# Substitutions in a minibinder against an HNH endonuclease signature protein

The target is an HNH endonuclease signature motif containing protein from Enterobacteriaceae.

Target sequence: MQARIGQGNFRAECLRLYPAGPVTGITFQPLLRASHIKPWSACQTAKERLDPHNGLMLAAHIDTLFDSGWISFANEGDILISNHLDFVTCDKLNLPERIIALPKSSYNYLQWHREYIFKG

Starting 89-residue binder: SEYYSDYQKAKLLLKKMSEEDKERLKRLAEEGNVEEFARIVEKARKELGVKPENPAKFLAIVAAKAAGSIEIYEEMKKEFEKLLKRLNQ

In silico complex, binder last:
């Protein structure tokens, strides 16, 4: 009950925080993934792994960029783009400059992502 | 902020520039006047406190975006690389 429900609940709780994907504005939930900010494998506790504030609802291509560190986010919602992402790709993606302000409970996870995942 | 890429820094610079200045940059890029282009951008970026990681890349992005022509990026980058190499001698 607890372990299976806990993992399944992560997506449900992330959807409560993000009824639209914060980068793309997509509301069609099948196109959105509940992506860990601090990766599941890097989490020290089940609390971190299951915390919906350690998640974002991202479209698949945004999730790929975020997971691999081509993008990250400032706490206030500014999108950070790696200097290693080539200009043509970056320009064609047409990413917004800023998403919604992110919840304070996500700030420590975001700092971790900026420090350890983001390619700079 | 310190996390911003040269792409984002270039977009910020252009966002803060007047339409007159952006049109001037467009004409300079089209004319290949890399020295005057770089001088104007250098002044503007310093006033904004923008510090690019790769100055030639930054200048080429500004040129491509100001001209509305993604296709000029690689050639402009080469031209700015040559310019910056000369100035560093």
């Amino acid at each position: 009950m607890q372990a299976r429900i806990g993992q399944g609940n992560f997506r449900a709780e992330c959807l409560r925080l993000y009824p639209a994907g914060p980068v793309t504005g997509i509301t069609f939930q099948p196109l959105l993934r509940a992506s860990h900010i601090k990766p599941w494998s890097a989490c020290q506790t089940a609390k971190e792994r299951l915390d919906p504030h350690n998640g974002l609802m991202l479209a698949a291509h945004i999730d790929t960029l975020f997971d691999s560190g081509w993008i990250s986010f400032a706490n206030e919602g500014d999108i950070l783009i790696s200097n290693h992402l080539d200009f043509v790709t970056c320009d064609k993606l047409n990413l917004p400059e800023r998403i919604i302000a992110l919840p304070k409970s996500s700030y420590n996870y975001l700092q971790w992502h900026r420090e350890y995942i983001f390619k700079g | 902020s310190e996390y911003y890429s040269d792409y984002q820094k270039a977009k910020l610079l252009l966002k803060k520039m007047s339409e007159e200045d952006k049109e001037r940059l467009k004409r300079l890029a089209e004319e290949g006047n890399v020295e005057e282009f770089a001088r104007i951008v250098e002044k503007a970026r310093k006033e904004l406190g923008v510090k690019p990681e790769n100055p030639a890349k930054f200048l080429a992005i500004v040129a491509a975006k100001a001209a509305g022509s993604i296709e000029i990026y690689e050639e402009m980058k080469k031209e700015f690389e040559k310019l910056l190499k000369r100035l560093n001698q």

Every structure and outcome here is a computed prediction, with no laboratory measurement behind it.

## Y4L, E53Y and K57Q

In the starting binder, our first baseline, Tyr4 lies against the target's Asp78 and Leu80 and hydrogen bonds to Asp78. Binder Glu53, in a loop, grazes target Asn83, and Lys57 in helix 4 bonds to that residue's backbone.

This mutant shows a predicted gain in affinity and becomes the baseline. Tyr53 rests against the target's Asn83 and His84 and hydrogen bonds to His84, while Leu4 and Gln57 only brush Asn83. The new ring is a plausible source of the gain, though three simultaneous substitutions leave the credit unassigned.

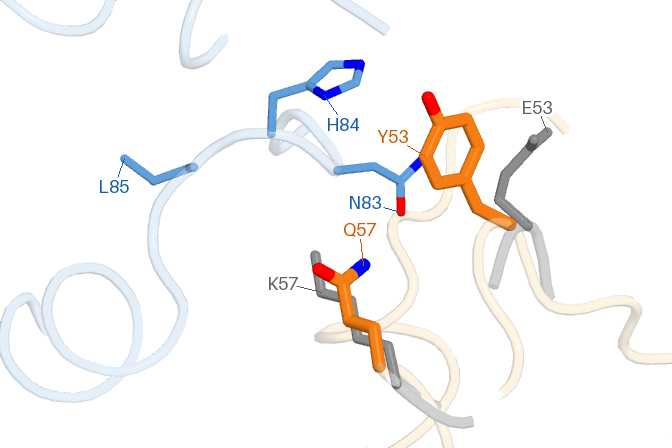
E53Y and K57Q beside target Asn83, His84 and Leu85, with old side chains gray, new ones orange and target residues blue. These views use one predicted model apiece and draw its polar contacts as dashes; only those that persist from model to model count as bonds in the text.

## I61D and K65Y

Both helix 4 residues of the binder, Ile61 and Lys65, lean on target Phe87, and Lys65 forms a salt bridge with target Asp91.

With this pair, predicted affinity falls sharply. Neither new side chain makes much contact with Phe87, and the salt bridge is gone. A carboxylate probably makes a poor neighbor for a phenyl ring, and tyrosine cannot replace lysine's charge.

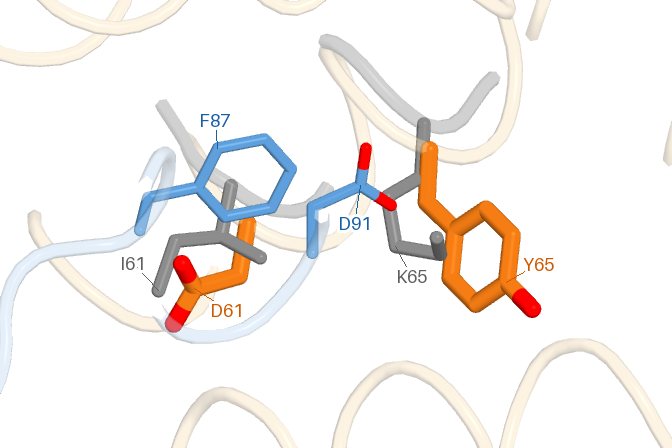
K65Y and I61D with target Phe87 and Asp91.

## L4M and Q8L

Binder Leu4 skims target Asn83. Gln8, in helix 1, contacts target Ile81 and hydrogen bonds to the backbone of Ile79.

The calculations indicate that this mutant strongly disfavors complex formation. Met4 finds no stable partner, and Leu8 touches both isoleucines but has no polar group for the backbone bond. Losing that bond to the target's strand may be the main cost, although Met4 could contribute.

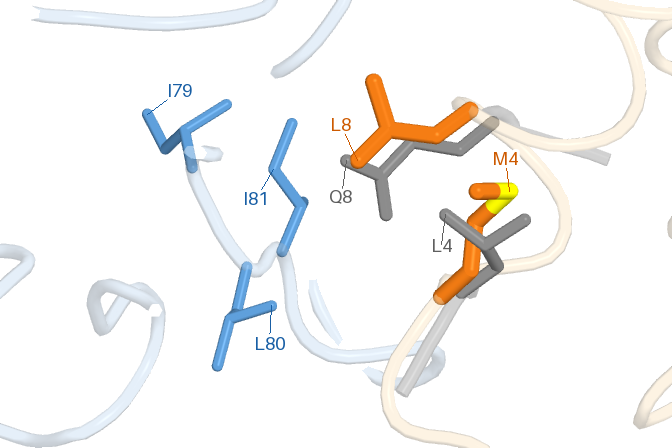
Q8L and L4M with target Ile79, Leu80 and Ile81.

## L13F, S69G and I70L

Binder Leu13 and Ser69 have no lasting contact with the target, while Ile70 in helix 5 sits against target Val88 and Asp91.

Compared with the baseline, the mutant is predicted to bind far worse. Leu70 contacts the target's Phe87 and Asp91, Phe13 and Gly69 remain off the interface, and binder Tyr53 loses target His84. The contacts do not show which substitution is responsible.

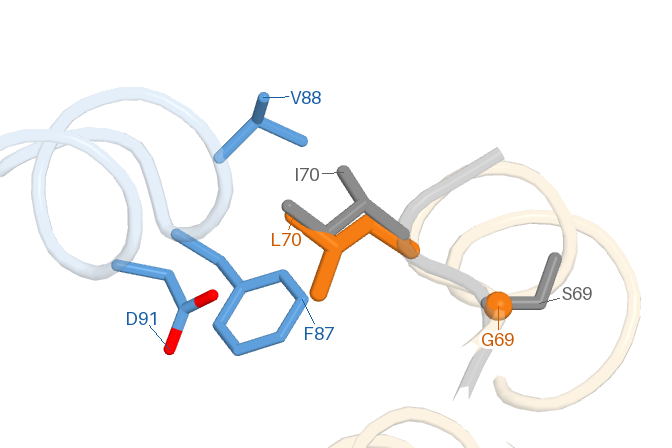
I70L and S69G with target Phe87, Val88 and Asp91.

## I70V and Y73V

These two positions lie in the binder's helix 5, where Ile70 meets target Val88 and Asp91, and Tyr73 meets target Phe87.

The modelled interface is much weaker than the baseline's. Yet Val70 reaches Phe87, Val88 and Asp91, and Val73 still touches Phe87. Perhaps the smaller side chains bury less surface, or the two valines, which are modest helix formers, unsettle the helix.

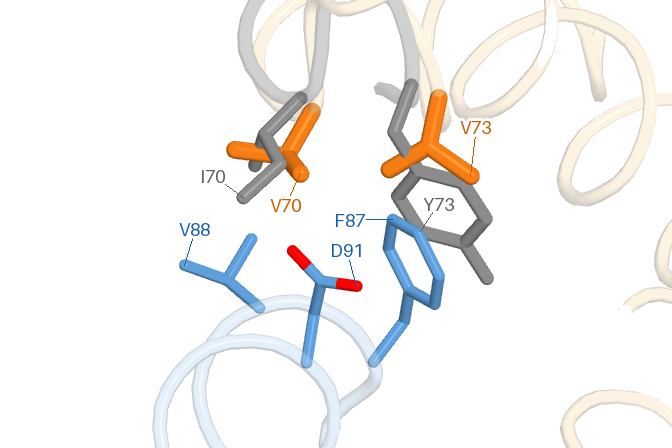
I70V and Y73V with target Phe87, Val88 and Asp91.

## Y3F

Binder Tyr3, in the N-terminal loop, lies against the target's Leu80 and Arg114.

Predicted affinity is about the same, and the baseline stays as it is. Phe3 keeps Leu80 and gives up Arg114, which suggests that neither the hydroxyl nor the arginine contact matters much.

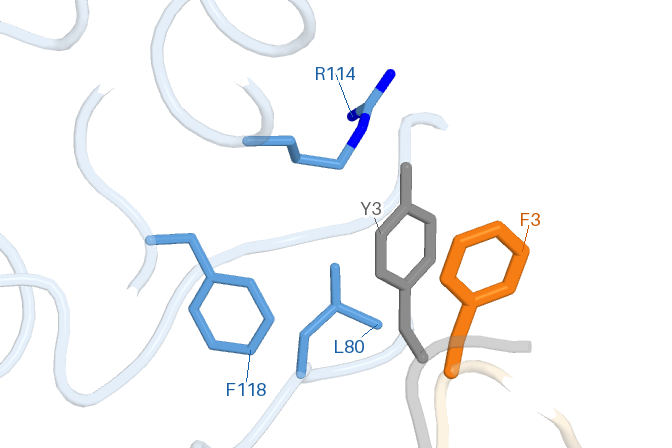
Y3F with target Leu80, Arg114 and Phe118.

## L4M, D6M and K11Y

Binder Leu4 and Lys11 make only glancing contact with target Asn83 and Glu97, respectively. Asp6, in helix 1, hydrogen bonds to Asn83 through its own backbone.

This mutant suffers a large predicted loss in affinity, and its position on the target is too uncertain to read contacts from. Aspartate often stabilizes the start of a helix, so replacing Asp6 may matter, but that is conjecture.

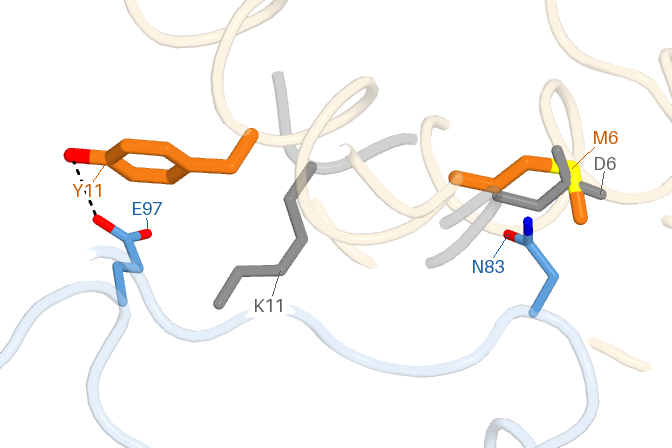
D6M and K11Y with target Asn83 and Glu97.

## I70L

Binder Ile70, which contacts target Val88 and Asp91, now changes alone.

With I70L, predicted affinity rises, and this mutant becomes the baseline. Leu70 spans the target's Phe87, Val88, Asp91 and Lys92. Leucine branches farther from the backbone than isoleucine, which may let it spread along the target's helix. The earlier loss with I70L therefore probably came from L13F, S69G or the combination.

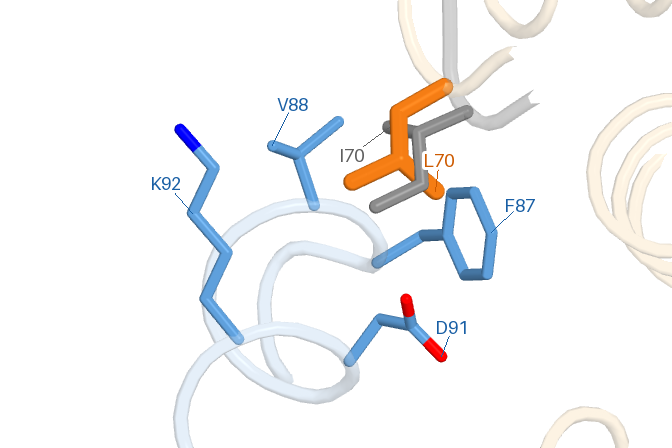
I70L with target Phe87, Val88, Asp91 and Lys92.

## A38V and Y73P

Binder Ala38, in helix 3, is away from the interface, and Tyr73 rests on target Phe87.

The calculations have this pair strongly disfavoring the complex. Neither new residue holds a contact with the target, and binder Leu70 loses Phe87 and Val88, although binder Ile72 now meets Phe87. Proline lacks a backbone NH and probably distorts helix 5; any effect of Val38 is inseparable from this.

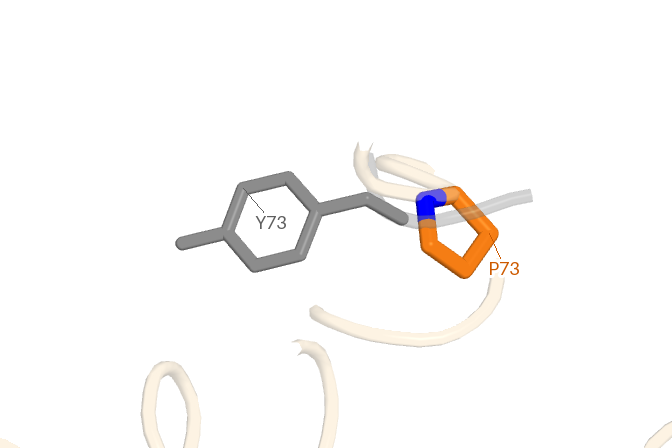
Y73P, with the old binder laid onto the new pose and no target residue near enough to draw.

## Y53E and Q57E

Binder Tyr53 covers target Asn83 and His84 and hydrogen bonds to His84. In the present baseline, Gln57 bonds to the backbone of Asn83.

Against that baseline, predicted binding is worse. Glu53 just reaches Asn83, Glu57 just reaches target Phe87, and both hydrogen bonds disappear. Glutamate offers neither a ring nor an amide donor, which likely explains the loss.

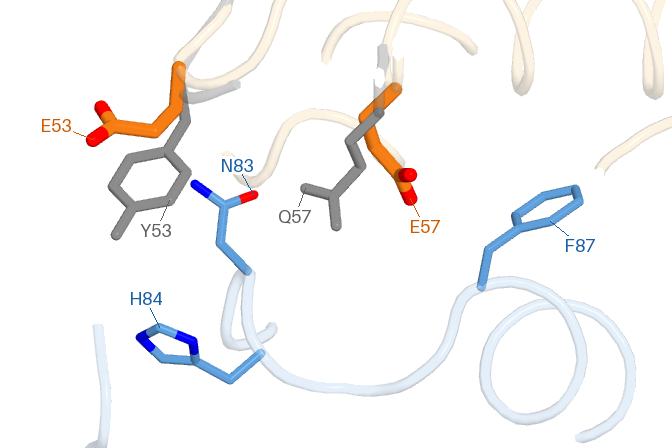
Y53E and Q57E with target Asn83, His84 and Phe87.

## D6L, A64T and L70S

The binder's Asp6 makes its backbone bond to target Asn83, Ala64 sits against Phe87, and Leu70 covers Phe87, Val88, Asp91 and Lys92.

The interface is predicted to be far poorer than the baseline's, and no reliable binding mode emerges. Serine may be too small and polar to stand in for leucine, and threonine may crowd Phe87, but neither effect can be separated from D6L.

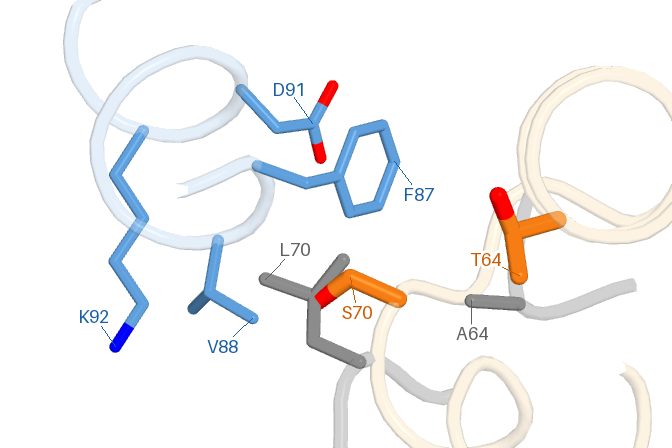
L70S and A64T with target Phe87, Val88, Asp91 and Lys92.

## Y7S, I61L and L70M

Binder Tyr7, in helix 1, lies against target Phe87, Cys90 and Asp91 and hydrogen bonds to Asp91. Ile61 and Leu70 also touch Phe87, with Leu70 extending to Val88, Asp91 and Lys92.

Predicted affinity is greatly diminished, and the mutant cannot be placed with confidence. Removing the Tyr7 ring is the most drastic change and the natural suspect, but all three substitutions alter the surface around Phe87.

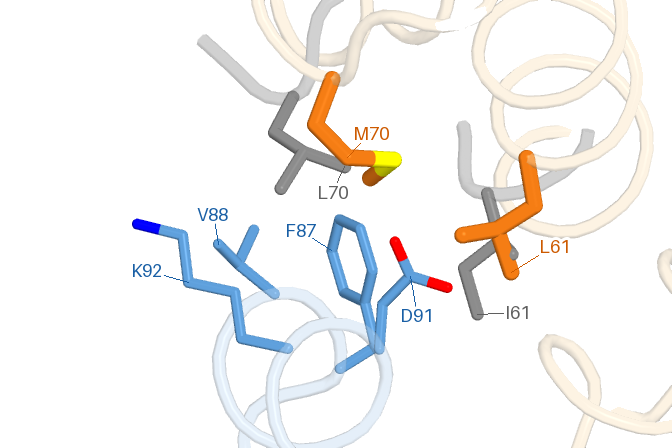
L70M and I61L with target Phe87, Val88, Asp91 and Lys92.

## Q57E, L70T and Y73L

Binder Gln57 bonds to the backbone of target Asn83, Leu70 lies along the target's helix from Phe87 to Lys92, and Tyr73 adjoins Phe87.

The result is a large predicted loss in affinity. Glu57 leaves the interface, Thr70 and Leu73 touch only Phe87, and binder Tyr53 loses target His84. Binder Gln8 and Lys15 pick up contacts, but these apparently cannot offset the thinner coverage of the target's helix and loop.

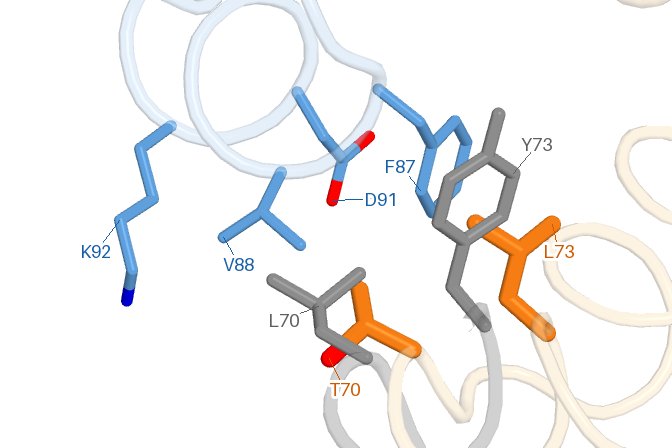
L70T and Y73L with target Phe87, Val88, Asp91 and Lys92.

## G32K and L70Y

Binder Gly32 is in a loop with no steady hold on the target. Leu70 contacts target Phe87, Val88, Asp91 and Lys92.

With these substitutions, predicted affinity rises, giving a new baseline. Tyr70 keeps all four contacts and adds a hydrogen bond to Asp91, while Lys32 stays off the interface. Tyrosine seems well suited to a patch that is partly nonpolar and partly charged, although an indirect contribution from Lys32 remains possible.

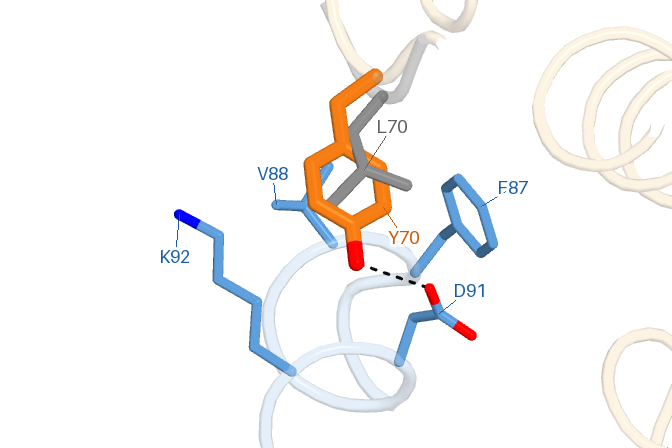
L70Y with target Phe87, Val88, Asp91 and Lys92.

## Y3F, Q8Y and K65M

The binder's Tyr3 touches target Leu80, and Gln8 contacts Ile81 and bonds to the Ile79 backbone. Lys65 lies on target Phe87 and pairs with Asp91.

The calculations strongly disfavor this complex and give no dependable arrangement for it. Since Y3F was neutral in an earlier baseline, suspicion falls on the other two: tyrosine may not fit where the Gln8 amide did, and methionine cannot form a salt bridge.

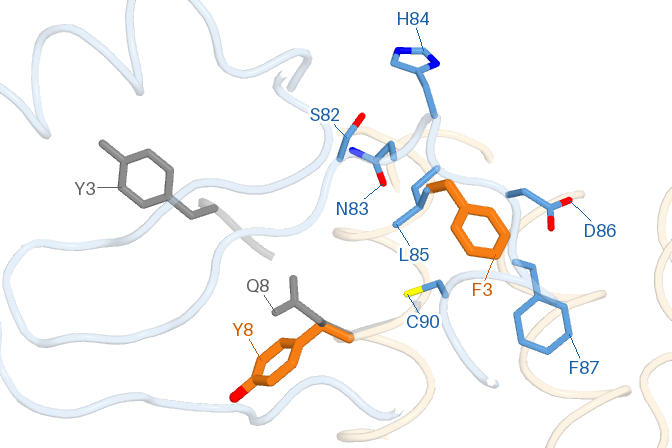
Q8Y and Y3F, with the mutant laid onto the earlier design's pose and target Ser82 through Phe87 and Cys90 drawn.

## D6H

Binder Asp6 contacts target Asn83 through a backbone hydrogen bond.

Relative to the baseline, D6H is predicted to bind far worse. His6 keeps that bond and adds packing and another hydrogen bond to Asn83, but binder Tyr53 loses both Asn83 and target His84. The imidazole may displace Tyr53, or helix 1 may miss its aspartate. Extra contacts at one position can evidently accompany a poorer interface overall.

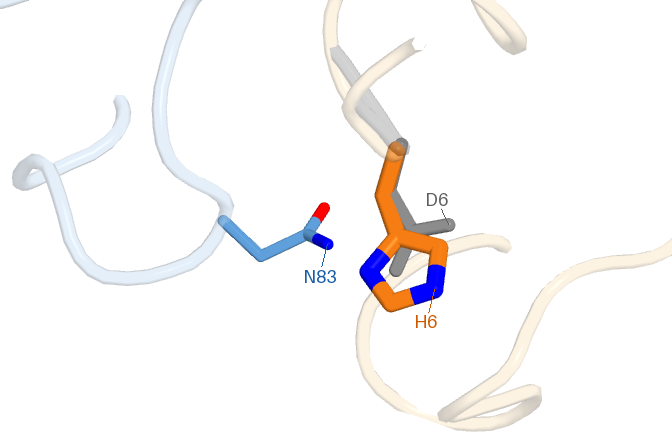
D6H with target Asn83.

## Y7K

Binder Tyr7 contacts target Phe87, Cys90 and Asp91, with a hydrogen bond to the last.

The modelled interface is much worse than the baseline's, and the binder has no well-defined placement. Lysine could in principle pair with Asp91, but a flexible, charged chain probably cannot replace the ring's packing. This single substitution also supports the suspicion about Y7S.

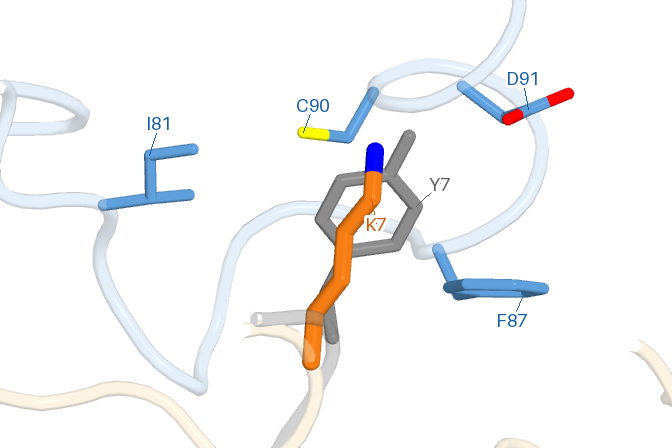
Y7K with target Ile81, Phe87, Cys90 and Asp91.

## Y3H and Y70I

Binder Tyr3 rests on target Leu80. Tyr70 covers target Phe87, Val88, Asp91 and Lys92 and hydrogen bonds to Asp91.

Predicted affinity is greatly reduced. His3 hardly reaches Leu80, and Ile70 keeps three partners but loses Asp91 entirely. This fits the earlier order at position 70, with isoleucine behind leucine and tyrosine, though His3 may share the blame.

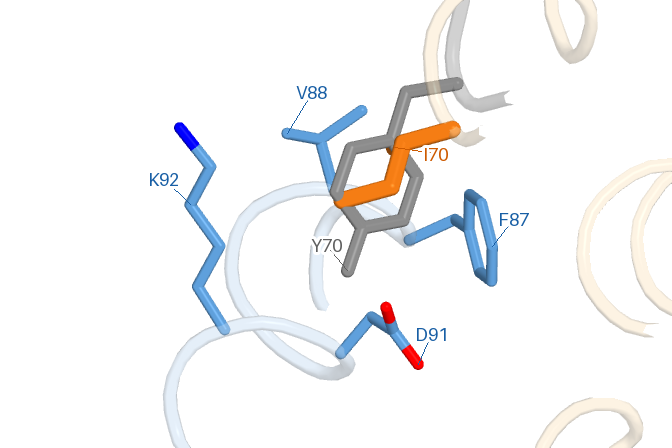
Y70I with target Phe87, Val88, Asp91 and Lys92.

## Y53E

Binder Tyr53, which lies over target Asn83 and His84 and hydrogen bonds to His84, returns to its starting identity.

This mutant shows a predicted loss in affinity. Glu53 only grazes Asn83, and binder Gln57 loses its bond to that residue's backbone, although binder Asp6 gains contact there. This isolates the value of Tyr53 and suggests that it contributed to the first mutant's gain.

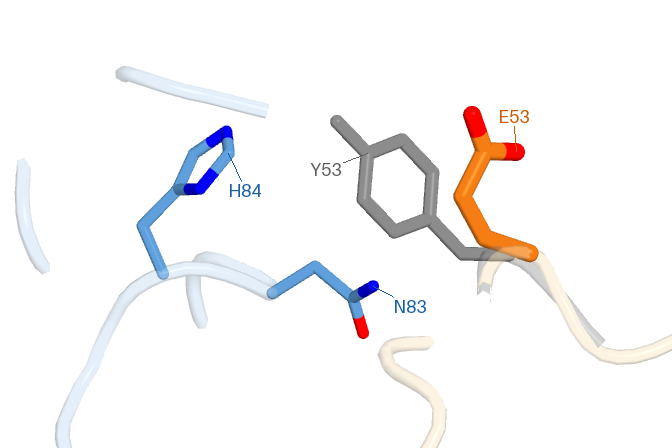
Y53E with target Asn83 and His84.

## The resulting design

The best design is the baseline established by G32K and L70Y. It differs from the start by Y4L, G32K, E53Y, K57Q and I70Y, and is predicted to bind far better, with a confidently modelled interface.

Final sequence: SEYLSDYQKAKLLLKKMSEEDKERLKRLAEEKNVEEFARIVEKARKELGVKPYNPAQFLAIVAAKAAGSYEIYEEMKKEFEKLLKRLNQ

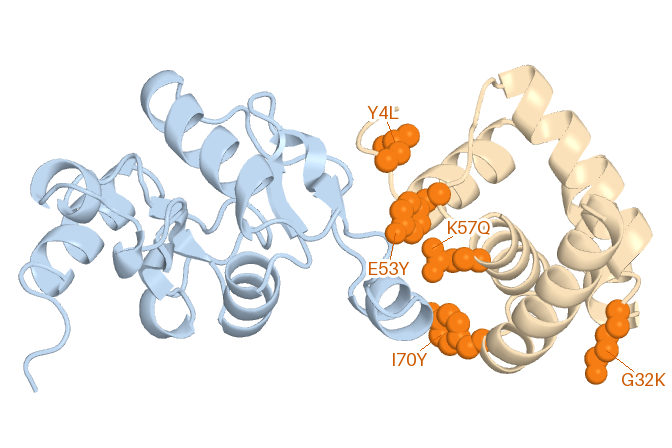
The final complex, with the target pale blue, the binder pale orange and side chains that differ from the start as orange spheres.

## What this target wants from a binder

The predictions favor a binder that surrounds target Phe87 with nonpolar surface while giving nearby Asp91 polar partners. Binder Tyr7 and Tyr70 each do both jobs, as does Lys65 with its aliphatic stem and charged tip. Ile61, Ala64 and Tyr73 complete the packing, though they were changed only in combinations. At position 70, leucine is favored over isoleucine, and tyrosine appears better still.

At the target's Asn83 and His84 loop, the predictions favor tyrosine at binder position 53, supported by Asp6 and probably the Gln57 amide. Along the target's strand, they point to keeping Gln8 for the Ile79 backbone, with either tyrosine or phenylalanine at position 3 against Leu80.

They disfavor replacing the Tyr7 ring, putting histidine at position 6 and putting glutamate at 53. Less certainly, because the evidence comes from combined substitutions, they argue against acidic residues at 57 and 61, small side chains at 70, proline in helix 5 and losing the charge at 65.